# A minibinder for a yeast thioesterase domain

Let us begin with an arginine. It sat on a strand of our target, a thioesterase domain-containing protein from Saccharomycetales, a positive charge beside a stretch of aromatic and aliphatic side chains. Facing it was a 66-residue minibinder, two helices joined by a long loop. Every structure and outcome you will meet was predicted by computer, and none was tested at the bench.

The target sequence: MLISSDLIPEAHRVNHVGLGLLNSPKKINIGPLIFINPEKGEMYSFCRLNSNLVGTDGKIHNGVISTLMDESLCFCGFPKLPSKRGVTARLSINYHAKAAPDSMVMLVAKVTNHHNRKCVINGHIETYDEKSLKKPEVIADGECILVQPKWFKYFDWVHLF

The starting binder: SEREIMYRKVLNLRNSVRMLKDALEFFVGQGWIYLPVYTGKTAEEQDRVLEEQIRILDEMLEELDN

Folding the sequences together gives this model.
Amino acid sequence: MLISSDLIPEAHRVNHVGLGLLNSPKKINIGPLIFINPEKGEMYSFCRLNSNLVGTDGKIHNGVISTLMDESLCFCGFPKLPSKRGVTARLSINYHAKAAPDSMVMLVAKVTNHHNRKCVINGHIETYDEKSLKKPEVIADGECILVQPKWFKYFDWVHLF
Amino acid sequence: SEREIMYRKVLNLRNSVRMLKDALEFFVGQGWIYLPVYTGKTAEEQDRVLEEQIRILDEMLEELDN
Repeated sequence: MLISSDLIPEAHRVNHVGLGLLNSPKKINIGPLIFINPEKGEMYSFCRLNSNLVGTDGKIHNGVISTLMDESLCFCGFPKLPSKRGVTARLSINYHAKAAPDSMVMLVAKVTNHHNRKCVINGHIETYDEKSLKKPEVIADGECILVQPKWFKYFDWVHLF
Repeated sequence: SEREIMYRKVLNLRNSVRMLKDALEFFVGQGWIYLPVYTGKTAEEQDRVLEEQIRILDEMLEELDN
């Protein structure tokens, strides 16, 4: 739902923020590359955010950061749910810094708690510099409370895992 | 200057391609699910995709280093 173009019909990709709007050639130049380990409940995502995603201050708009966080934390948590799908019940985000346009970001996510139809995921987005001598800068961190409604077990969802 | 801005943009792109290659190299063979291409692929099929993407990024890096 969030990331792979093979999971969303072509007609809907333009309107899906994670695949259509953010993945167009003018908005995300390279990536996203997503690695997920369902057994560990861990996920890494790498993408480059081009200048078309800036707000009025010339930096990457916080709405973009928030969308990446919401979709990525949910996606990281899906494997822990019985139906492998859920809805965001709460999303909390702390913004620490702004990302420059045409920068690479790495999103790191981890399931920190889960039980039955509820999953808690924590993560952060940081800038990534090829030179190992500079510290990465944390752009934002967040927590998602992901919940599978009881009726989801009656639906035939696309298998991600 | 315009020339300095151009060089910084090329360097920025090269750094980005390098980071993606490093990430692919780190994750290949570790059994993580790689999602930009397919769900449902075997670990071997995914590793082949990762290795091909690494090769493409290497070619881009060589072009950007000129």

That arginine was target R48. At the start, binder N12 hydrogen-bonded to it and to the backbone of target D102. Further along the first helix, binder M19, L20, A23, L24 and F27 covered a patch including target L33, F35, F46 and M104. In the loop, binder I33 and L35 paired backbone to backbone with target I36 and I34. We compared each candidate with the working design, the best one up to that point.

## R14→H/S16→D/W32→V

Our first candidate, R14→H/S16→D/W32→V, severely impaired predicted binding. No reliable pose emerged. In the first helix, binder R14 had made no lasting contact and S16 had touched target M104, while the loop's W32 had spread across target F35, I36, N37, E42 and Y44. Valine could hardly cover as much, though we could not separate the three replacements.

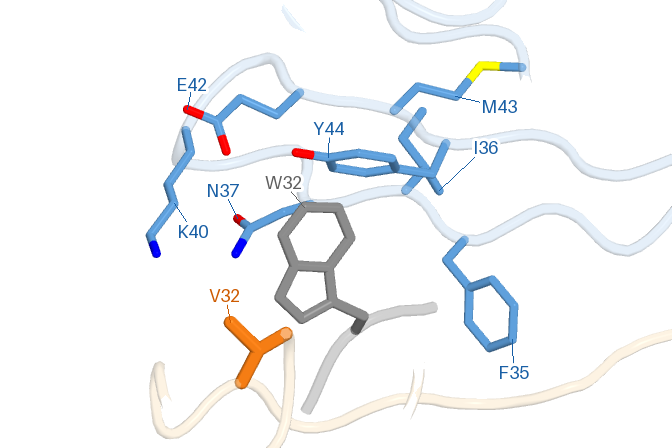
W32→V is laid onto the earlier pose near target F35, N37 and Y44, with the old side chain gray, the new one orange and target residues blue. These views use one predicted model apiece and draw its polar contacts as dashes; the text follows the consensus of the predictions, so the two can differ.

## D22→R

Following D22→R, the target was predicted to be bound better than by the working design. The aspartate, on the first helix, had no persistent partner; the longer arginine reached target L133. The pose shifted, and binder M19 left target M104 for D129, E130 and a backbone hydrogen bond to Y128. A positive charge plausibly suited this acidic neighborhood better. We carried it forward.

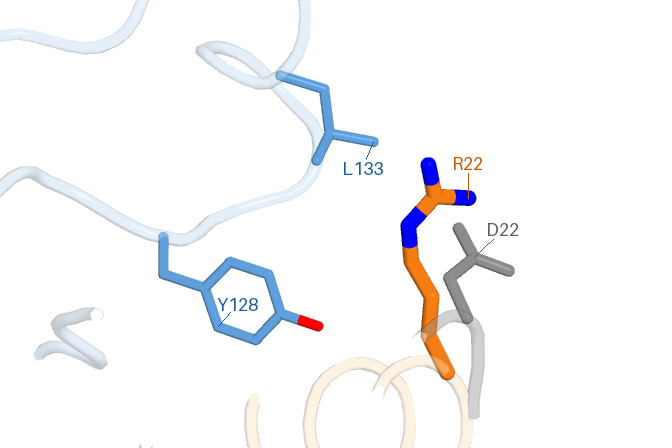
D22→R is shown with target Y128 and L133.

## W32→Y

Next came the binder carrying W32→Y, which far outperformed the working design in predicted binding. Tyrosine kept the loop against target F35, I36, N37 and Y44, gave up M43, and turned a packing contact with E42 into a hydrogen bond. An aromatic ring with a polar tip seemed well matched to that mixed surface. The binder also resettled: L13 and S16 met target R48 and L20 met F46, while R22 left target L133 and the backbone bonds to target Y128 disappeared. This became the working design.

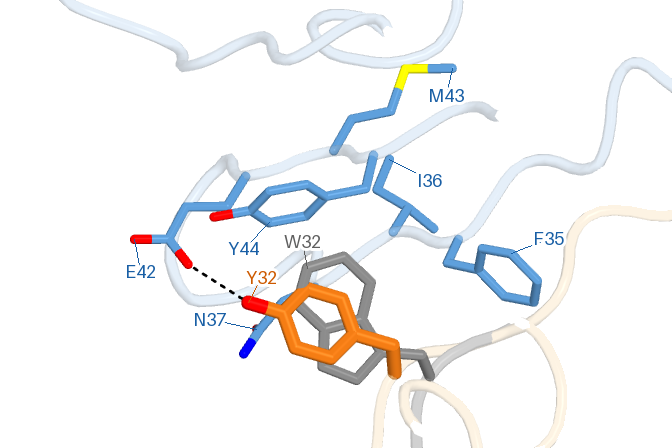
W32→Y is shown with target F35, I36, N37, E42 and Y44.

## L20→F/L24→F/I33→V

For L20→F/L24→F/I33→V, predicted affinity was lower. On the first helix, binder F20 retained the leucine's partners and added target C47 and R48, while F24 still touched only F35. In the loop, V33 kept its backbone bond but stopped packing against target I36 and P38. The pose moved, pulling binder S16 off target M104. Perhaps the rings crowded the helix, or the smaller valine cost too much; we kept none of them.

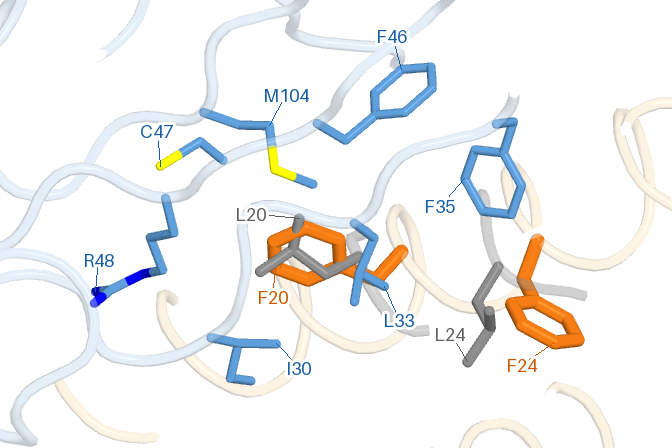
L20→F and L24→F are shown with target I30, L33, F35, F46, R48 and M104.

## M19→Q

Relative to the working design, M19→Q seemed to strongly disfavor complex formation, and the prediction offered no trustworthy pose. The methionine had lain against target M104, Y128, D129 and E130. In this setting, a polar amide may have been unable to make up for that packing. Methionine stayed.

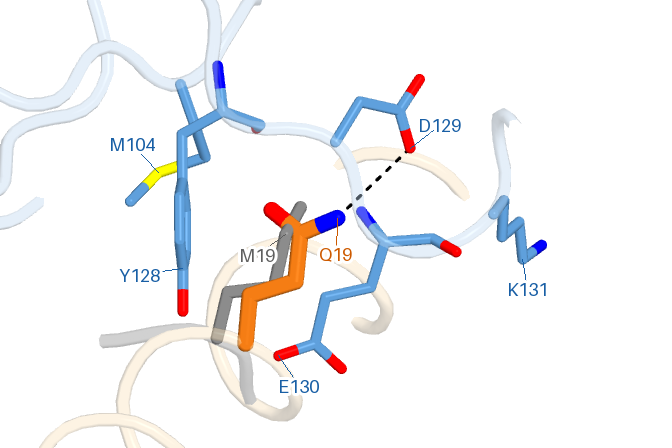
M19→Q is shown with target M104, Y128, D129 and E130.

## L20→N/A23→V/I33→A

L20→N/A23→V/I33→A weakened predicted binding. Binder L20 had touched target I30, L33, F46 and M104, but asparagine held only L33. One helical turn away, V23 added target F35 and Y128 to alanine's contact with F46. The loop's A33 kept just its backbone bond, and in the shifted pose binder L57 left target I28. Lost hydrophobic packing was a reasonable suspect, with no single replacement isolated, and we set the candidate aside.

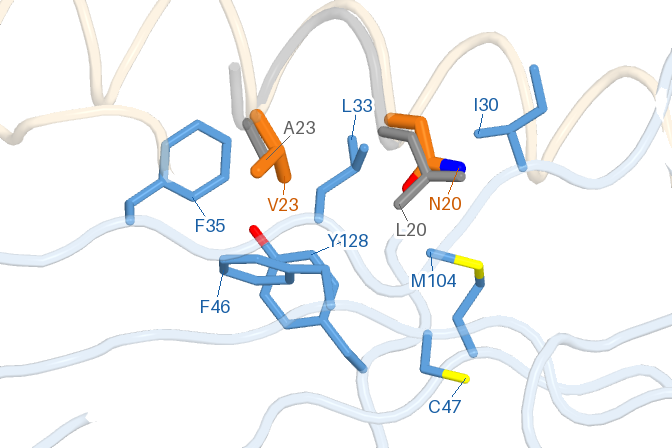
L20→N and A23→V are shown with target I30, L33, F35, F46 and M104.

## V10→A/L13→G/F27→L

With V10→A/L13→G/F27→L, the target was expected to be bound far less well. No convincing pose was found. All three lay in the first helix: V10 had no regular partner, L13 had touched target I30 and R48, and F27 had rested on target F35, Y44 and F46. Glycine removes a side chain and tends to loosen helices, which may have mattered, but the blame could not be divided.

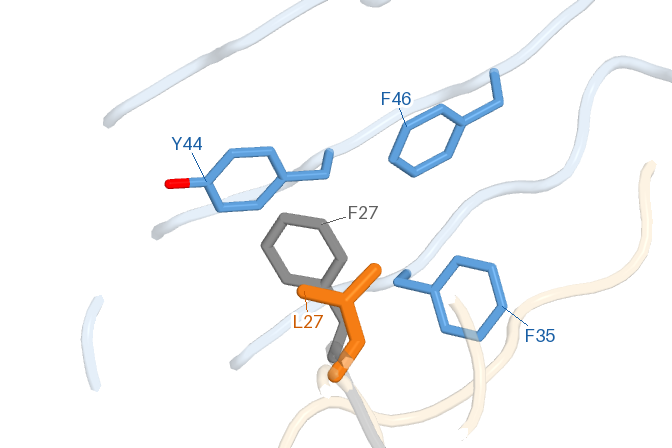
F27→L is shown with target F35, Y44 and F46.

## K41→R

The binder carrying K41→R fell far short of the working design in predicted binding. Neither residue at this loop position held on to the target. Yet the pose changed: binder L20, V37 and Y38 lost target F46, F75 and P32, respectively, while the first helix regained its earlier contacts with target Y128 and L133. The contacts did not explain why so mild a replacement moved the binder. Lysine remained.

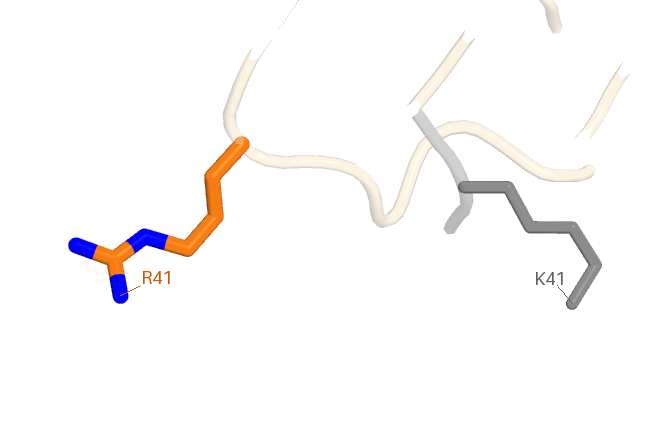
K41→R is shown with the old binder laid onto the new pose and no target residue close enough to draw.

## L13→D

Predicted affinity for L13→D was much lower. Leucine had packed against target I30 and R48, whereas aspartate formed a salt bridge with R48. But look at the neighbors: as the pose shifted, binder N12 lost its hydrogen bonds to target R48 and D102, and S16 lost R48, while binder Y7 and V10 reached target I30. The charge pair apparently could not replace the arrangement that leucine supported, so leucine stayed.

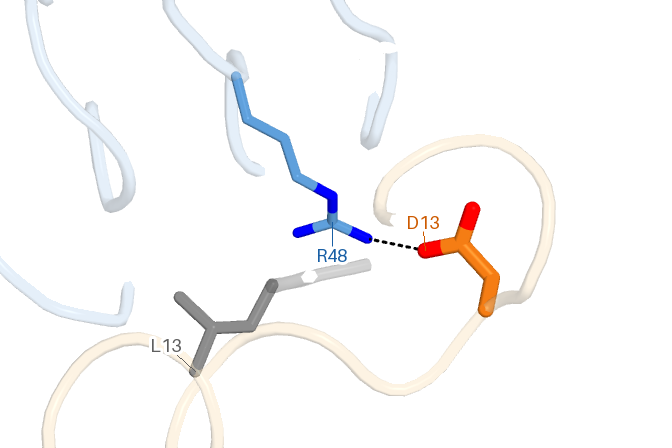
L13→D is shown with target R48, the old binder laid onto the new pose.

## N12→R

Compared with the working design, N12→R was predicted to make complex formation far less favorable. Arginine traded asparagine's hydrogen bonds to target R48 and the D102 backbone for a salt bridge with D102. The binder moved, gaining another salt bridge from its R18 to target E130, but L13 and S16 came off target R48 and L20 off F46. A long, positive side chain probably fitted poorly beside R48. We retained asparagine.

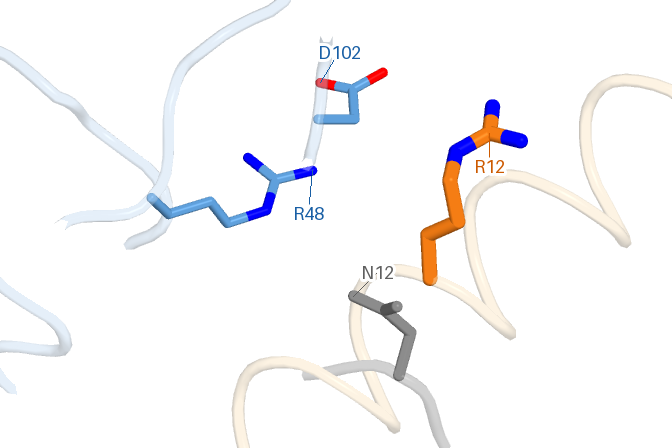
N12→R is shown with target R48 and D102.

## E2→D

E2→D left predicted binding about where it was. Near the start of the first helix, neither acid had a stable target contact, and elsewhere binder M19 lost its touch on target D129. That seemed consistent with a position outside the interface, and the working design stood.

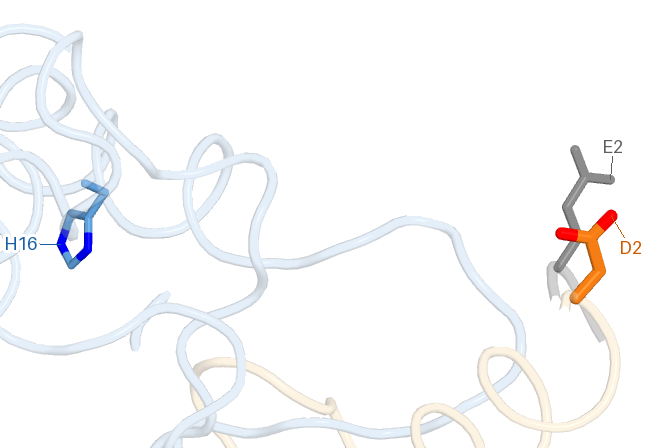
E2→D is shown with target H16.

## M19→Q/F27→M/Q53→S

After M19→Q/F27→M/Q53→S, the target was predicted to be bound better. Binder Q19 gave up methionine's broad packing but stayed against target E130 and hydrogen-bonded to its backbone. M27 kept phenylalanine's partners, target F35, Y44 and F46. On the second helix, Q53 had packed against target I28, while serine only grazed I28 and I30. In the new pose, binder Q46 bonded to the target N29 backbone and L50 reached target I30, although binder I33 and L57 lost packing on target I36 and I28.

Remember that M19→Q alone had fared very poorly. Its companions may have let the binder settle where glutamine was useful, though we could not tell which mattered. All three went forward.

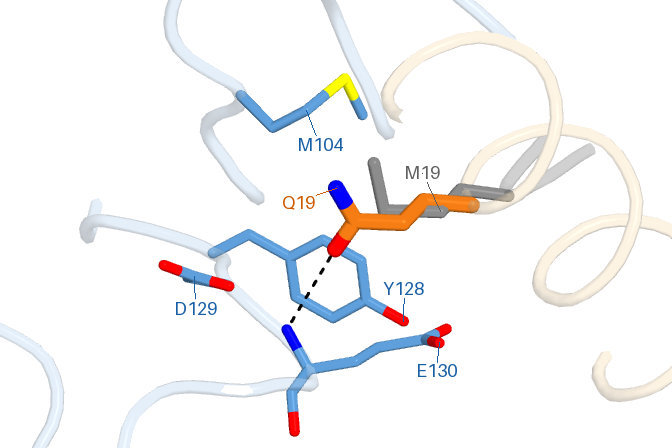
M19→Q is shown with target M104, Y128, D129 and E130.

## L13→M

The candidate with L13→M badly underperformed the new working design in predicted binding. Leucine had been resting against target R48; methionine yielded no dependable pose. Since both are hydrophobic, I would infer that leucine's compact, branched shape mattered too. We kept it.

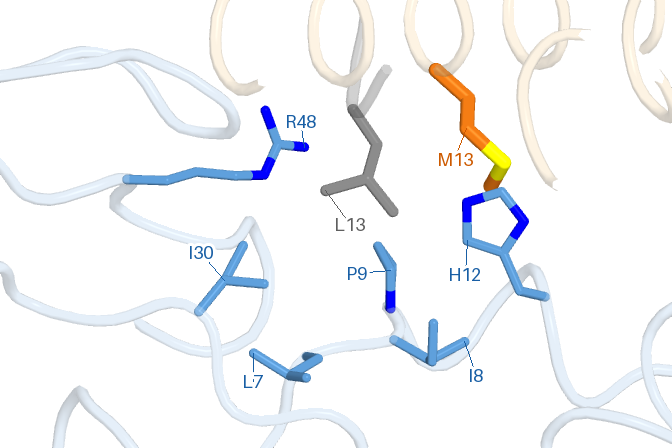
L13→M is laid onto the earlier pose near target H12, I30 and R48.

## L13→E

For L13→E, computed affinity was far lower. Glutamate might have paired with target R48 where leucine had packed, but no credible pose appeared. As with aspartate, an opposite charge seemed a poor substitute for leucine's fit, and we dropped it.

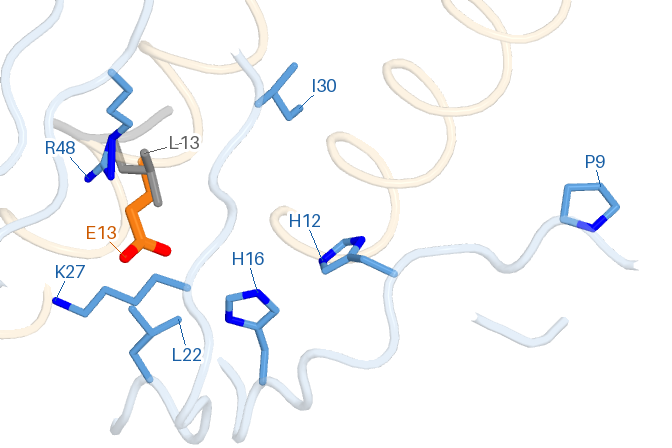
L13→E is shown with target H12, K27, I30 and R48.

## Y32→W/I33→E/I54→L

Against the working design, Y32→W/I33→E/I54→L appeared to sharply disfavor the predicted complex, leaving its pose uncertain. Binder Y32 had hydrogen-bonded to target E42, I33 had bonded to the target I36 backbone and touched P38, and the second helix's I54 had no lasting contact. Tryptophan undid an earlier gain, and glutamate put charge beside a proline. Either might have contributed; none of the three was kept.

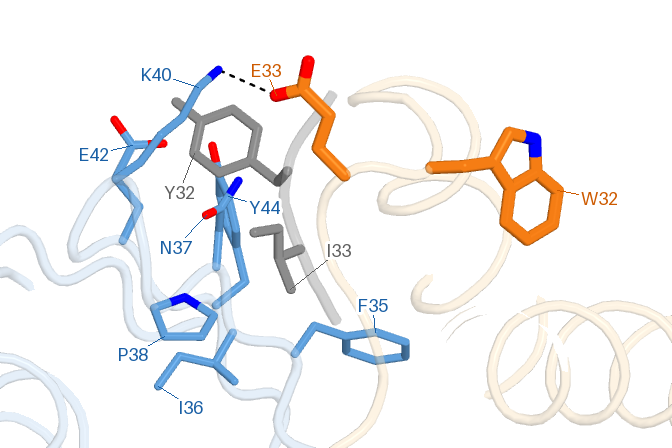
I33→E and Y32→W are shown with target I36, P38, E42 and Y44.

## Y38→V

Y38→V greatly impaired predicted binding. This loop tyrosine had packed against target M1, P32, I34 and E71, hydrogen-bonded to E71, and bonded through its backbone to N29. Valine maintained none of this. As the pose shifted, binder N12 lost its bond to target R48, Q19 its bond to E130, and V37 its packing on F75. Tyrosine's reach and hydroxyl probably helped anchor the whole binder, and it stayed.

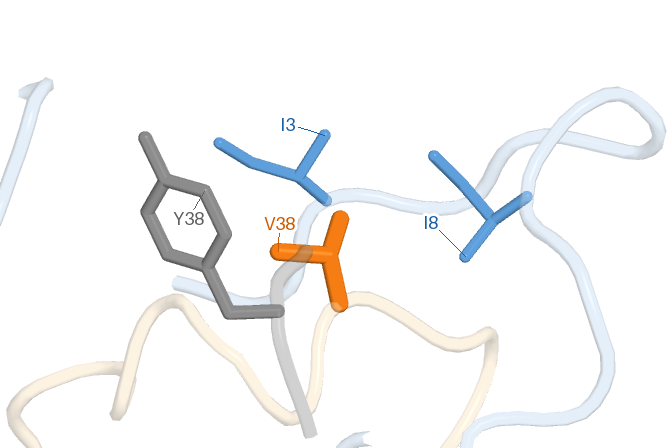
Y38→V is shown with target I3 and I8, the old binder laid onto the new pose.

## What the target wanted

The best design overall carried M19→Q/D22→R/F27→M/W32→Y/Q53→S. Its predicted binding was far better than the starting binder's, and its interface was modelled with confidence.

The final sequence: SEREIMYRKVLNLRNSVRQLKRALEFMVGQGYIYLPVYTGKTAEEQDRVLEESIRILDEMLEELDN

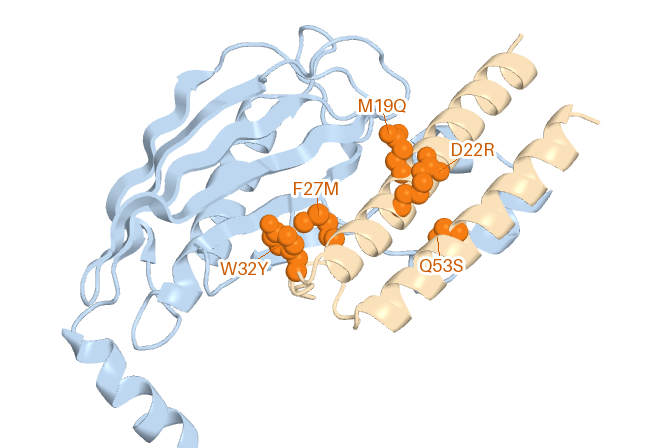
The final complex is shown with the target pale blue, the binder pale orange and side chains that differ from the start as orange spheres.

So what did the predictions favor? Around target R48, they favored a short hydrogen-bonding amide at binder position 12 and leucine at 13, with S16 adding a hydrogen bond. Over target L33, F35 and F46, they favored retaining hydrophobic L20, A23 and L24, with methionine or phenylalanine at 27, though these were only ever changed in groups. Near target E130, they favored arginine at 22, which ended in a salt bridge, and glutamine at 19 only alongside M27 and S53.

In the binder's loop, they favored tyrosines at 32 and 38, each offering a ring for packing and a hydroxyl for a target glutamate, with I33 and L35 pairing along the target's strand between them.

They argued against shrinking Y38, putting arginine at 12, or exchanging L13 for an acid or methionine. And they left us two cautions: a new salt bridge could accompany a much poorer design, and even a residue off the interface, such as binder K41, was not always free to change.